# Antibody Fv variants against a Paludisphaera soli sigma factor

Target, a sigma-70 family RNA polymerase sigma factor from Paludisphaera soli (possibly a single domain): AAPSDESPIDPEMVRLAVDRMGGAHAAVLKGYYFDGLKMHEVGERLGISESRVSQLHAEAVERMRDNSLMKLALCG

Starting Fv: VH: QVQLQQSGDDLVKPGASVKLSCKASGYTFTDYAIDWIKQRPGQGLEWIGRIIPEFGDTYYNEIFKGKATLTVDISSSTAYIQLSSLSSEDSAVYFCARGDLLKSALDYWGQGTSVTVSS VL: DIQMTQSPASLSASVGETVTITCRTSGDVKSFLAWYQQKQGKSPQLLVYNANNLADGVPSRFSGSGSVTQYTLKISSLQPEDFGNYYCQHSRKLPLTFGGGTKVEIK

This is the structural model for those sequences.
Amino acid sequence: AAPSDESPIDPEMVRLAVDRMGGAHAAVLKGYYFDGLKMHEVGERLGISESRVSQLHAEAVERMRDNSLMKLALCG
Amino acid sequence: QVQLQQSGDDLVKPGASVKLSCKASGYTFTDYAIDWIKQRPGQGLEWIGRIIPEFGDTYYNEIFKGKATLTVDISSSTAYIQLSSLSSEDSAVYFCARGDLLKSALDYWGQGTSVTVSS
Amino acid sequence: DIQMTQSPASLSASVGETVTITCRTSGDVKSFLAWYQQKQGKSPQLLVYNANNLADGVPSRFSGSGSVTQYTLKISSLQPEDFGNYYCQHSRKLPLTFGGGTKVEIK
């Protein structure tokens, strides 16, 4: 997420994103960040290619960045 | 209120094909997978394959490749399985089930469709 | 493919008894394991997911445990509605596979 500028992704932000997103994006985040799975293992479990897993991960990170900016704006 | 309503039972001839439907309601169709499972009389459960409606991606159990074809129609929230070149070994109940990708489980099942291949 | 060995194949028990069903996997399924109940003539119903989480609406007399390659479903204080078939299923990686099933019958 752009606002933190910190390299590590906040685990609580990932948990909130999983709860809000649903679907394949949430499943990729959960598999990678909480289930200890590598990207190819996530793909093998879900039935999608590693490249689609990587794409979904990138999209999910972008959505978390947008949510983080929204939270900062609301907290103001 | 999550419901998977499957098409009616079929009696079919050997060598024919059949297409079974599974209409989903009560949830966002593209947020979950649809899996298909075969159960022959008095026997256990056999996983056929998965389709992910959001992307159309499919994965088949090797023993059903060439036998089963999975498709979806997102506009009607309906999943389909086509079974080809039917033989007596294909006589079974076929279930569709919703695959919850987060729970890693099949959380809602259709009522099943019985396919009988006559001799 | 990960193979599932479920035991026992059948058991007889009285209402009020506690029973245990075991599922062994041919490889580490990292607790991606579910349990289903199927009553005669009905569709399977999810009982437990991710080894030890009860599905919504499932009575607390059901519990799951285990790790790596050995998983257990425990039914405490059996009720008349608990008789039927039980299946384990892994979701570690596709293809998904089911155990051979356990028939729980009234004694």

The site took in target helix residues V18, A24 to A27, K30, E41, E44 to L46, R52 and L56, and loop residues G22, G23, D35, L37, G47 and I48. Numbering is sequential along each chain. Binder residues are marked VH or VL, and unmarked residues are the target's.

All structures and shifts in binding here were computed, and none was measured. Each mutant was built from the best design so far and compared with it.

## VH L101M + VL K93D

In the starting design, VH L101 in CDR-H3 lay against A24 and L46, with its backbone hydrogen-bonded to R45. VL K93 in CDR-L3 rested on E44.

As far as predicted binding went, the pair was severely detrimental. The mutant could not be placed reliably on the target. An aspartate beside E44 may have been repelled, though the flexible methionine could also have contributed.

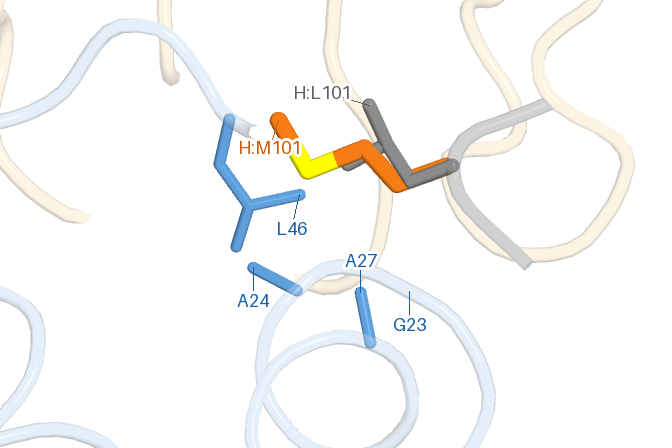
VH L101M near target G23, A24, A27 and L46, with the old side chain in gray, the new one in orange and target residues in blue. Each close-up shows one of several predicted models, with close polar atoms joined by dashes; a bond that most other predictions lack is treated as absent in the text.

## VH D31N + VH K103T

VH D31 in CDR-H1 only grazed G23, and VH K103 in CDR-H3 had no stable contact.

Bottom line: improved predicted binding, and both changes were carried forward. VH N31 settled against G23, and VH L102 gained a backbone hydrogen bond to K30. VH T103 stayed off the target, but removing a lysine may have suited a loop lying near the positive K30 and R45.

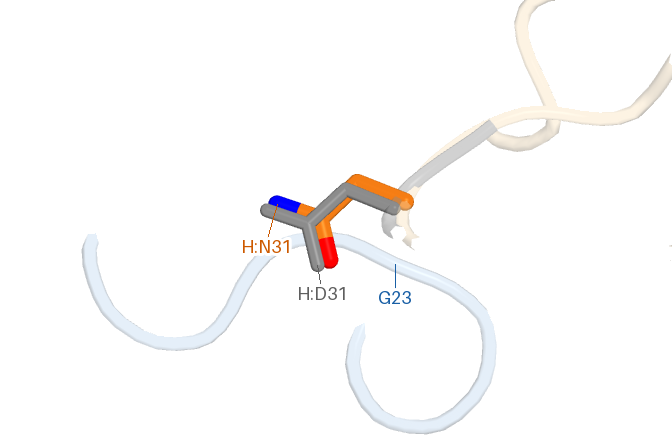
VH D31N beside target G23.

## VL S91E + VL K93R

In CDR-L3, VL S91 brushed R45 and VL K93 lay on E44.

Following these changes, the Fv was predicted to bind about as strongly as before, and neither was kept. The glutamate formed no salt bridge with R45. The arginine stayed on E44, presumably filling the same role as the positive lysine.

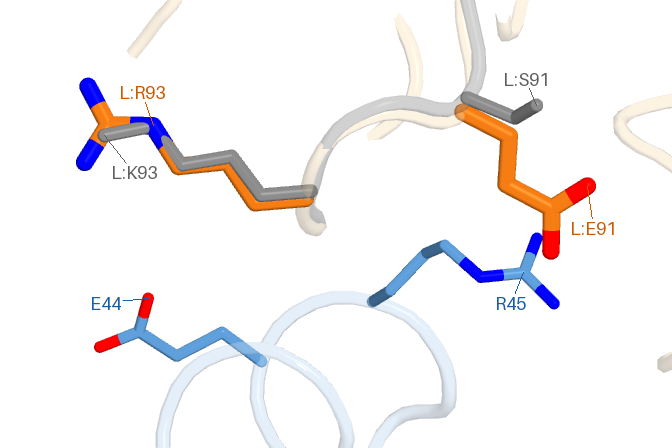
VL K93R and VL S91E with target E44 and R45.

## VH D57E + VL S91L

VH D57 in CDR-H2 sat against I48 and formed a salt bridge with R52. VL S91 was in marginal contact with R45.

For modelled binding, this combination was detrimental and was dropped. VH E57 kept both interactions, and the backbones of VL L91, VH L102 and VH T103 gained hydrogen bonds to R45. However, VH L101 shifted from A24 to G23 and lost its own bond to R45, while VH R50 let go of the L46 backbone. The larger side chains may have displaced the neighboring loops.

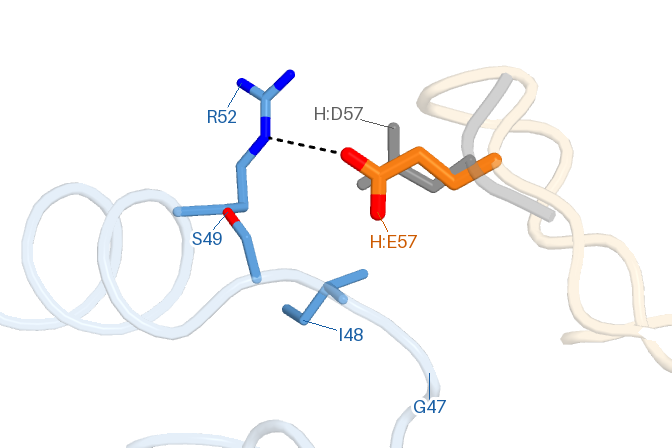
VH D57E with target G47, I48, S49 and R52.

## VL F32W + VL S91G

VL F32 in CDR-L1 covered D35, L37 and R45, while VL S91 skimmed R45.

The bottom line was better predicted binding, making this the best design so far. VL W32 covered the same residues and VL G91 remained peripheral. The gains lay elsewhere: VH Y59 met G47, VL L94 met L46, and the VH L102 backbone bonded to R45. A broader ring, the room left by glycine, or both may have let the loops sit closer.

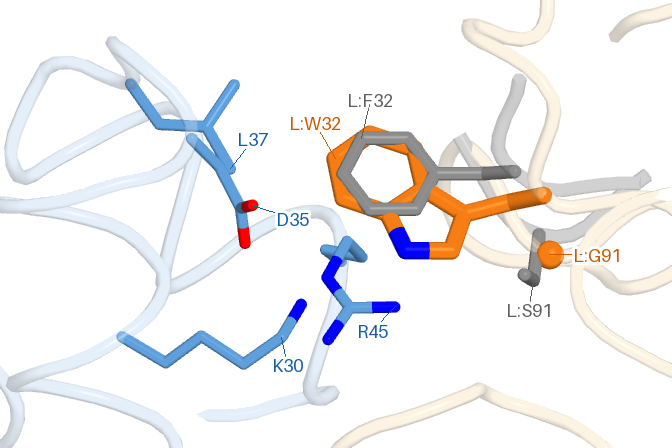
VL F32W and VL S91G with target K30, D35, L37 and R45.

## VH I52L + VH D100N

VH I52 in CDR-H2 lightly touched L46, G47 and I48. VH D100 in CDR-H3 made no lasting contact.

After these changes, computed binding was essentially unchanged, so they were set aside. Both positions stayed peripheral. VH L102 reached V18 and the VL G91 backbone bonded to R45, perhaps offsetting the loss of the VH R50 and VL L94 contacts with L46.

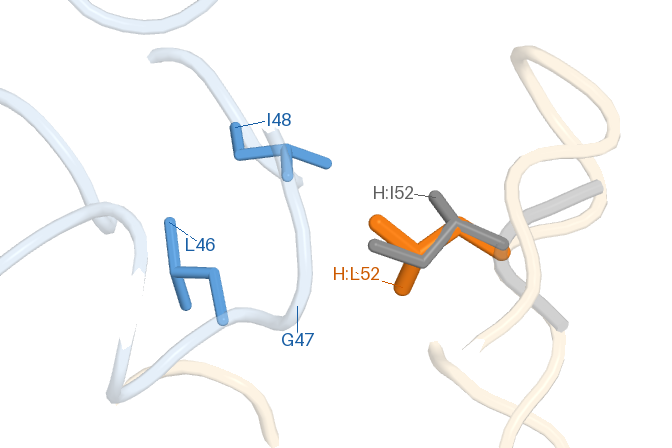
VH I52L beside target L46, G47 and I48.

## VH D57Q + VL K93N

VH D57 touched I48 and paired with R52, and VL K93 lay against E44.

As far as binding the target went, the pair was predicted to be highly detrimental, and no dependable bound structure emerged. Each change removed a charge opposite to that of its target neighbor, which probably weakened the attraction on both chains at once.

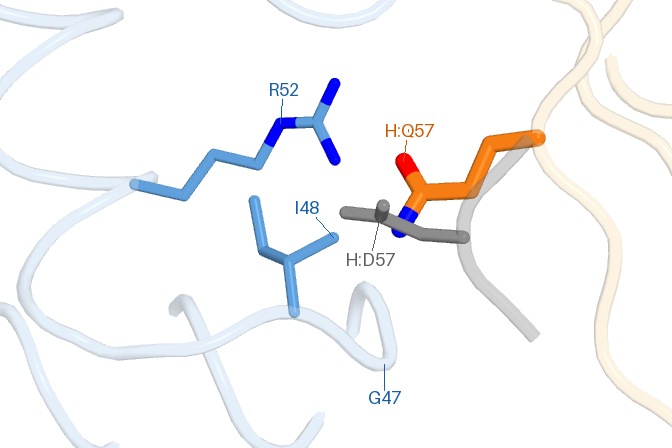
VH D57Q with target G47, I48 and R52.

## VH T58S + VH L101F

VH T58 in CDR-H2 grazed G47. VH L101 contacted A24 and L46 and bonded to R45 through its backbone.

Bottom line: predicted binding was about the same, and the mutant was not retained. VH F101 preserved the leucine's contacts and added G23, so this nonpolar patch apparently had room for a ring. VH S58 lost touch with the target, VH D57 left I48, and VH L102 lost its bond to K30.

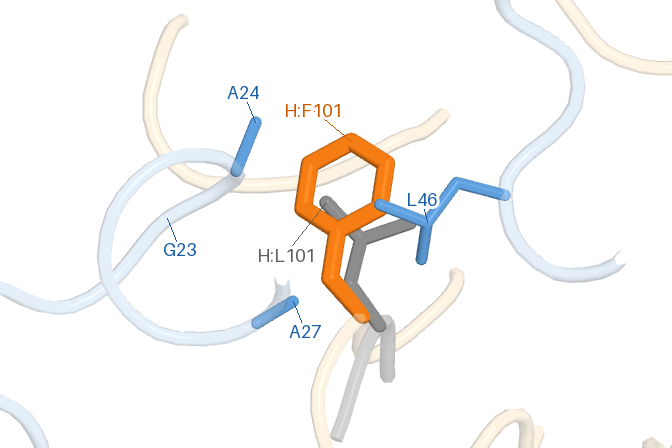
VH L101F with target G23, A24, A27 and L46.

## VH I52L + VH Y59N

VH I52 lay at the fringe of L46, G47 and I48, and VH Y59, also in CDR-H2, rested on G47.

Following this pair, the Fv was expected to bind much as before, and the best design so far stood. VH N59 stayed on G47 and hydrogen-bonded to its backbone, and VH L102 reached V18. As in the other VH I52L mutant, VH R50 and VL L94 lost their contacts with L46, suggesting that leucine disturbed that spot at little net cost.

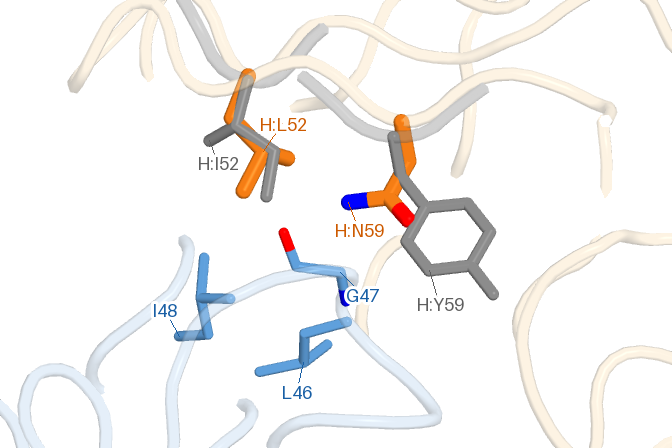
VH I52L and VH Y59N with target L46, G47 and I48.

## VH F55G + VL G91W

The ring of VH F55 in CDR-H2 spanned A24, R52 and L56. VL G91 made only slight contact with R45.

In terms of predicted binding, these changes were detrimental. VH G55 merely brushed R52, and VH R50 and VH L101 lost their hydrogen bonds. New backbone bonds from VL W91 to R45 and VH N31 to G23 did not compensate, nor did CDR-H3 contacts with V18 and A27. Lost nonpolar burial was a likely cause, although the tryptophan may also have crowded the site.

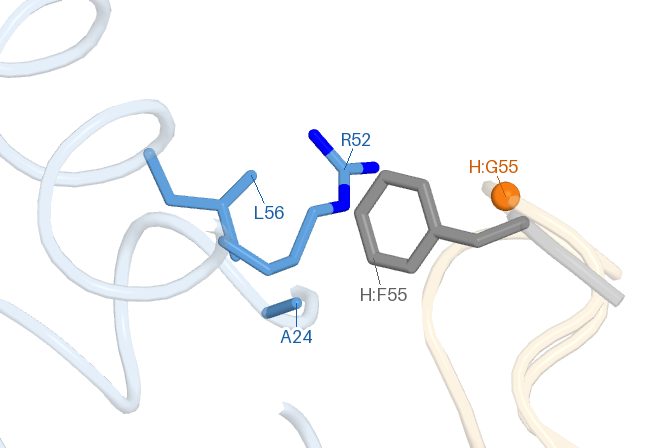
VH F55G with target A24, R52 and L56.

## VH L102R + VH S104T

In CDR-H3, VH L102 nestled against A26, A27 and K30, with backbone bonds to K30 and R45. VH S104 hydrogen-bonded to R45.

The bottom line was far poorer predicted binding. VH R102 stayed on the same patch and bonded to the V18 backbone, and VH N31 bonded to G23. But VH positions 101, 102 and 104 all lost their hydrogen bonds to R45, and VH R50 lost its bond to L46. A positive charge beside K30 was plausibly unfavorable, and the threonine's methyl group may have hindered bonding to R45.

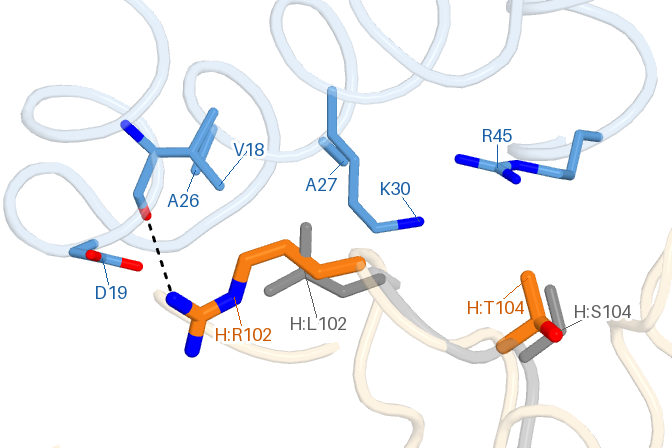
VH L102R and VH S104T with target V18, D19, A26, A27, K30 and R45.

## VH R50I + VL L94D

VH R50 in CDR-H2 hydrogen-bonded to the L46 backbone. VL L94 in CDR-L3 lay over L46 and G47 and shared a backbone-to-backbone bond with E44.

With these changes, the Fv was predicted to bind much more weakly, and its position on the target was uncertain. Isoleucine could not supply the arginine's hydrogen bond, while aspartate would have put a negative charge on a nonpolar surface near E44. Either could have been responsible.

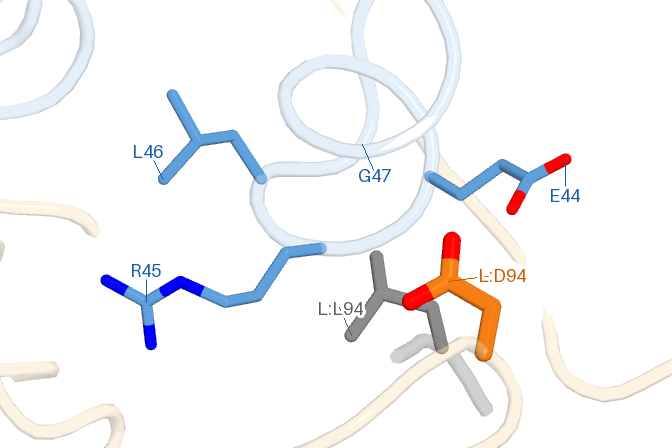
VL L94D with target E44, R45, L46 and G47, the mutant superposed on the earlier design's pose.

## VH D57Q + VL L94Y

VH D57 contacted I48 and R52, and VL L94 held the stretch formed by E44, L46 and G47.

As far as computed binding went, this pair was detrimental. VH Q57 moved to G47 without a salt bridge, and VL Y94 traded the leucine's contacts for packing and a hydrogen bond at R45. CDR-H2 shifted too: VH F55 left R52 and L56 for I48, VH I52 met L46, VH Y59 bonded to E44, and VH R50 lost its bond. The missing charge and the bulkier ring may together have forced a poorer fit.

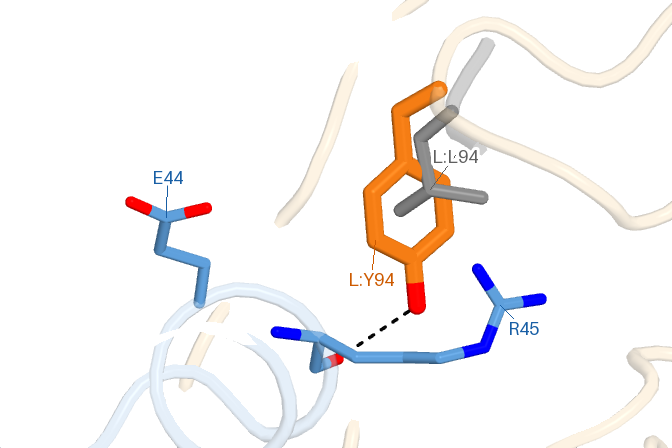
VL L94Y with target E44 and R45, the previous binder superposed on the new pose.

## VL W32F + VL N52K

VL W32 lay across D35, L37 and R45. VL N52 in CDR-L2 had no consistent contact.

Bottom line: modelled binding was largely unaffected, and neither change was adopted. The restored phenylalanine covered the same residues and the lysine stayed clear, though VH L102 lost its backbone bond to R45. Either aromatic ring seemed adequate here.

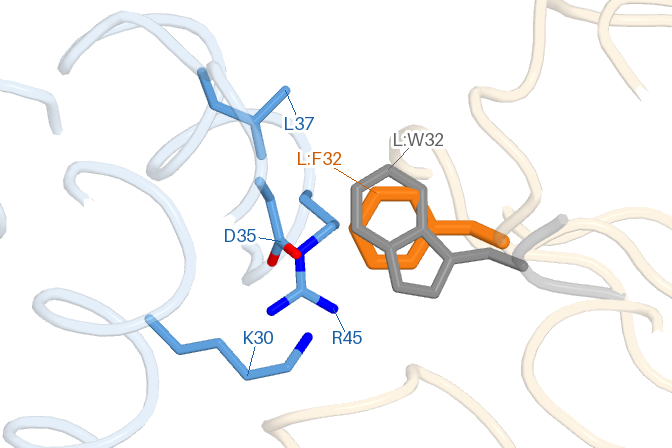
VL W32F with target K30, D35, L37 and R45.

## VH N31T + VH L101I

VH N31 rested on G23. VH L101 sat against A24 and L46, its backbone bonded to R45.

Following these changes, predicted binding was far weaker, and no reliable complex was obtained. Both new side chains branch close to the backbone, which might have strained the loops. Since phenylalanine had been tolerated at VH 101, shape may have mattered more than size there, but the effect of the threonine could not be separated.

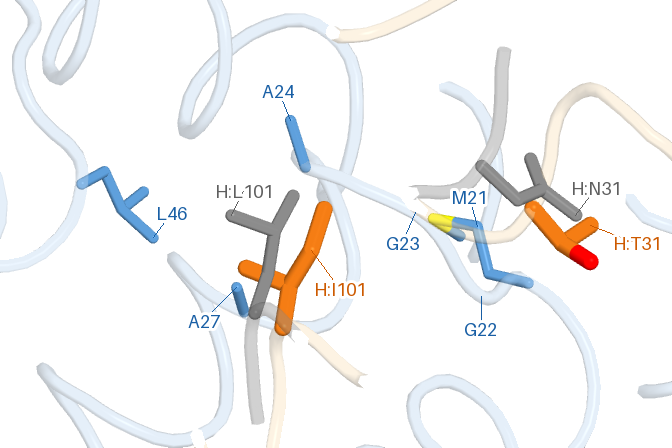
VH L101I and VH N31T with target M21, G22, G23, A24, A27 and L46.

## VH R50D + VH L102H

VH R50 bonded to the L46 backbone. VH L102 contacted A26, A27 and K30, with backbone bonds to K30 and R45.

For predicted binding, the combination was strongly detrimental. The short VH D50 no longer reached the target, and VL L94 slipped off L46. VH H102 lost A26 and the bond to K30. As with arginine, a more polar residue probably suited this alanine patch less well than leucine, though the charge reversal at VH 50 may have cost as much.

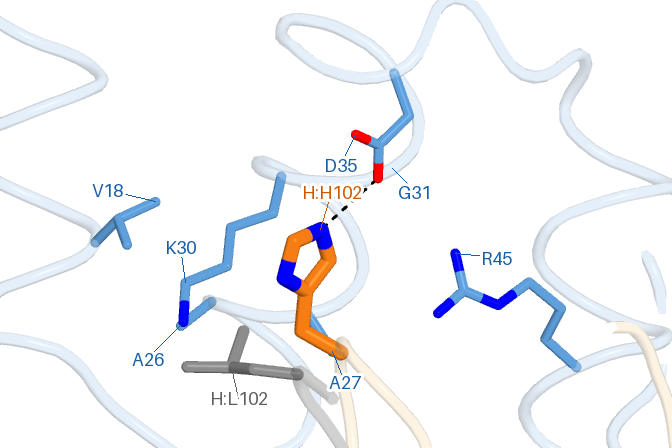
VH L102H with target V18, A26, A27, K30, G31, D35 and R45.

## VH N31D + VL W32F

VH N31 lay on G23, and VL W32 on D35, L37 and R45. Both changes restored starting residues.

The bottom line was little difference in predicted binding, so the best design so far remained. Both residues kept those contacts. VL K30 gained a bond to the G36 backbone and touched L37, while VH L102 lost its bond to R45. This mutant differed from the start only by VH K103T + VL S91G, suggesting that those two supplied much of the earlier gain.

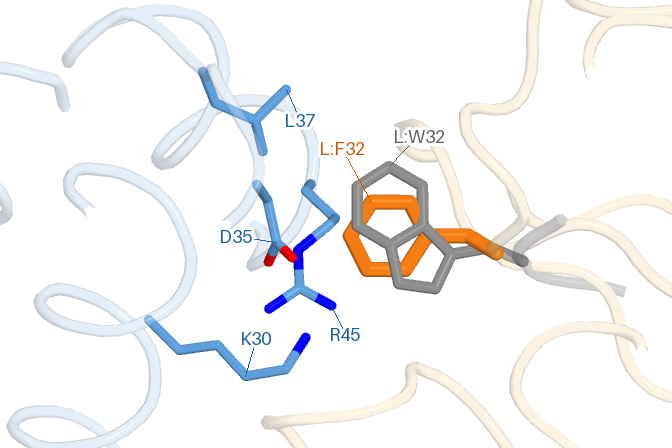
VL W32F with target K30, D35, L37 and R45.

## VH D31N + VH K103T + VL F32W + VL S91G

The overall best design carried these four changes. It was predicted to bind far better than the starting Fv, with a confidently modelled interface.

Final Fv: VH: QVQLQQSGDDLVKPGASVKLSCKASGYTFTNYAIDWIKQRPGQGLEWIGRIIPEFGDTYYNEIFKGKATLTVDISSSTAYIQLSSLSSEDSAVYFCARGDLLTSALDYWGQGTSVTVSS VL: DIQMTQSPASLSASVGETVTITCRTSGDVKSWLAWYQQKQGKSPQLLVYNANNLADGVPSRFSGSGSVTQYTLKISSLQPEDFGNYYCQHGRKLPLTFGGGTKVEIK

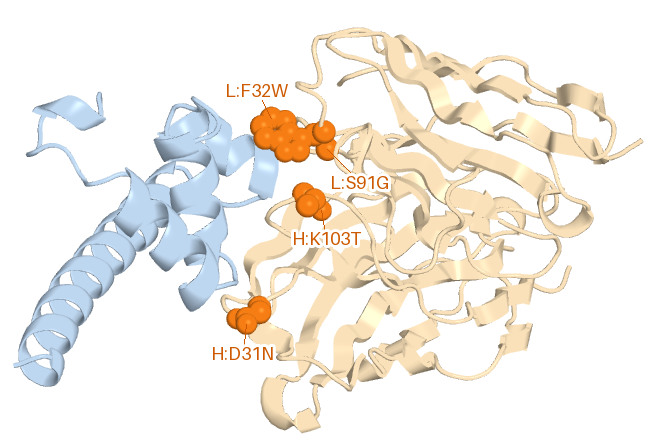
The whole final complex, with the target in pale blue, the binder in pale orange and side chains that differ from the start as orange spheres.

## What the target wanted from a binder

Because changes came in pairs, preferences at single positions remain inferences. The predictions favored nonpolar side chains over the target's helical patches: phenylalanine at VH 55 against A24, R52 and L56, leucine or phenylalanine at VH 101 against A24 and L46, and leucine at VH 102 against A26, A27 and K30. Leucine at VL 94 suited L46 and G47, and either aromatic tried at VL 32 suited D35, L37 and R45.

Around these, the models favored complementary charges, with VH D57 facing R52 and lysine or arginine at VL 93 facing E44. VL R92, never varied, paired with E41. R45 was a hub for hydrogen bonds from VH S104 and the CDR-H3 backbone. Arginine at VH 50 appeared worth keeping, even though its bond to L46 could be lost without a net penalty. Glycine at VL 91 and threonine at VH 103 were favored together despite making little direct contact.

The predictions argued against losing the charges at VH 50, VH 57 or VL 93, putting acids near E44, placing polar residues at VH 102, or stripping the ring from VH 55. Bulky nonpolar residues at VL 91, tyrosine at VL 94, glutamate at VH 57, threonine at VH 31 or VH 104, and methionine or isoleucine at VH 101 appeared only in mutants with weaker predicted binding.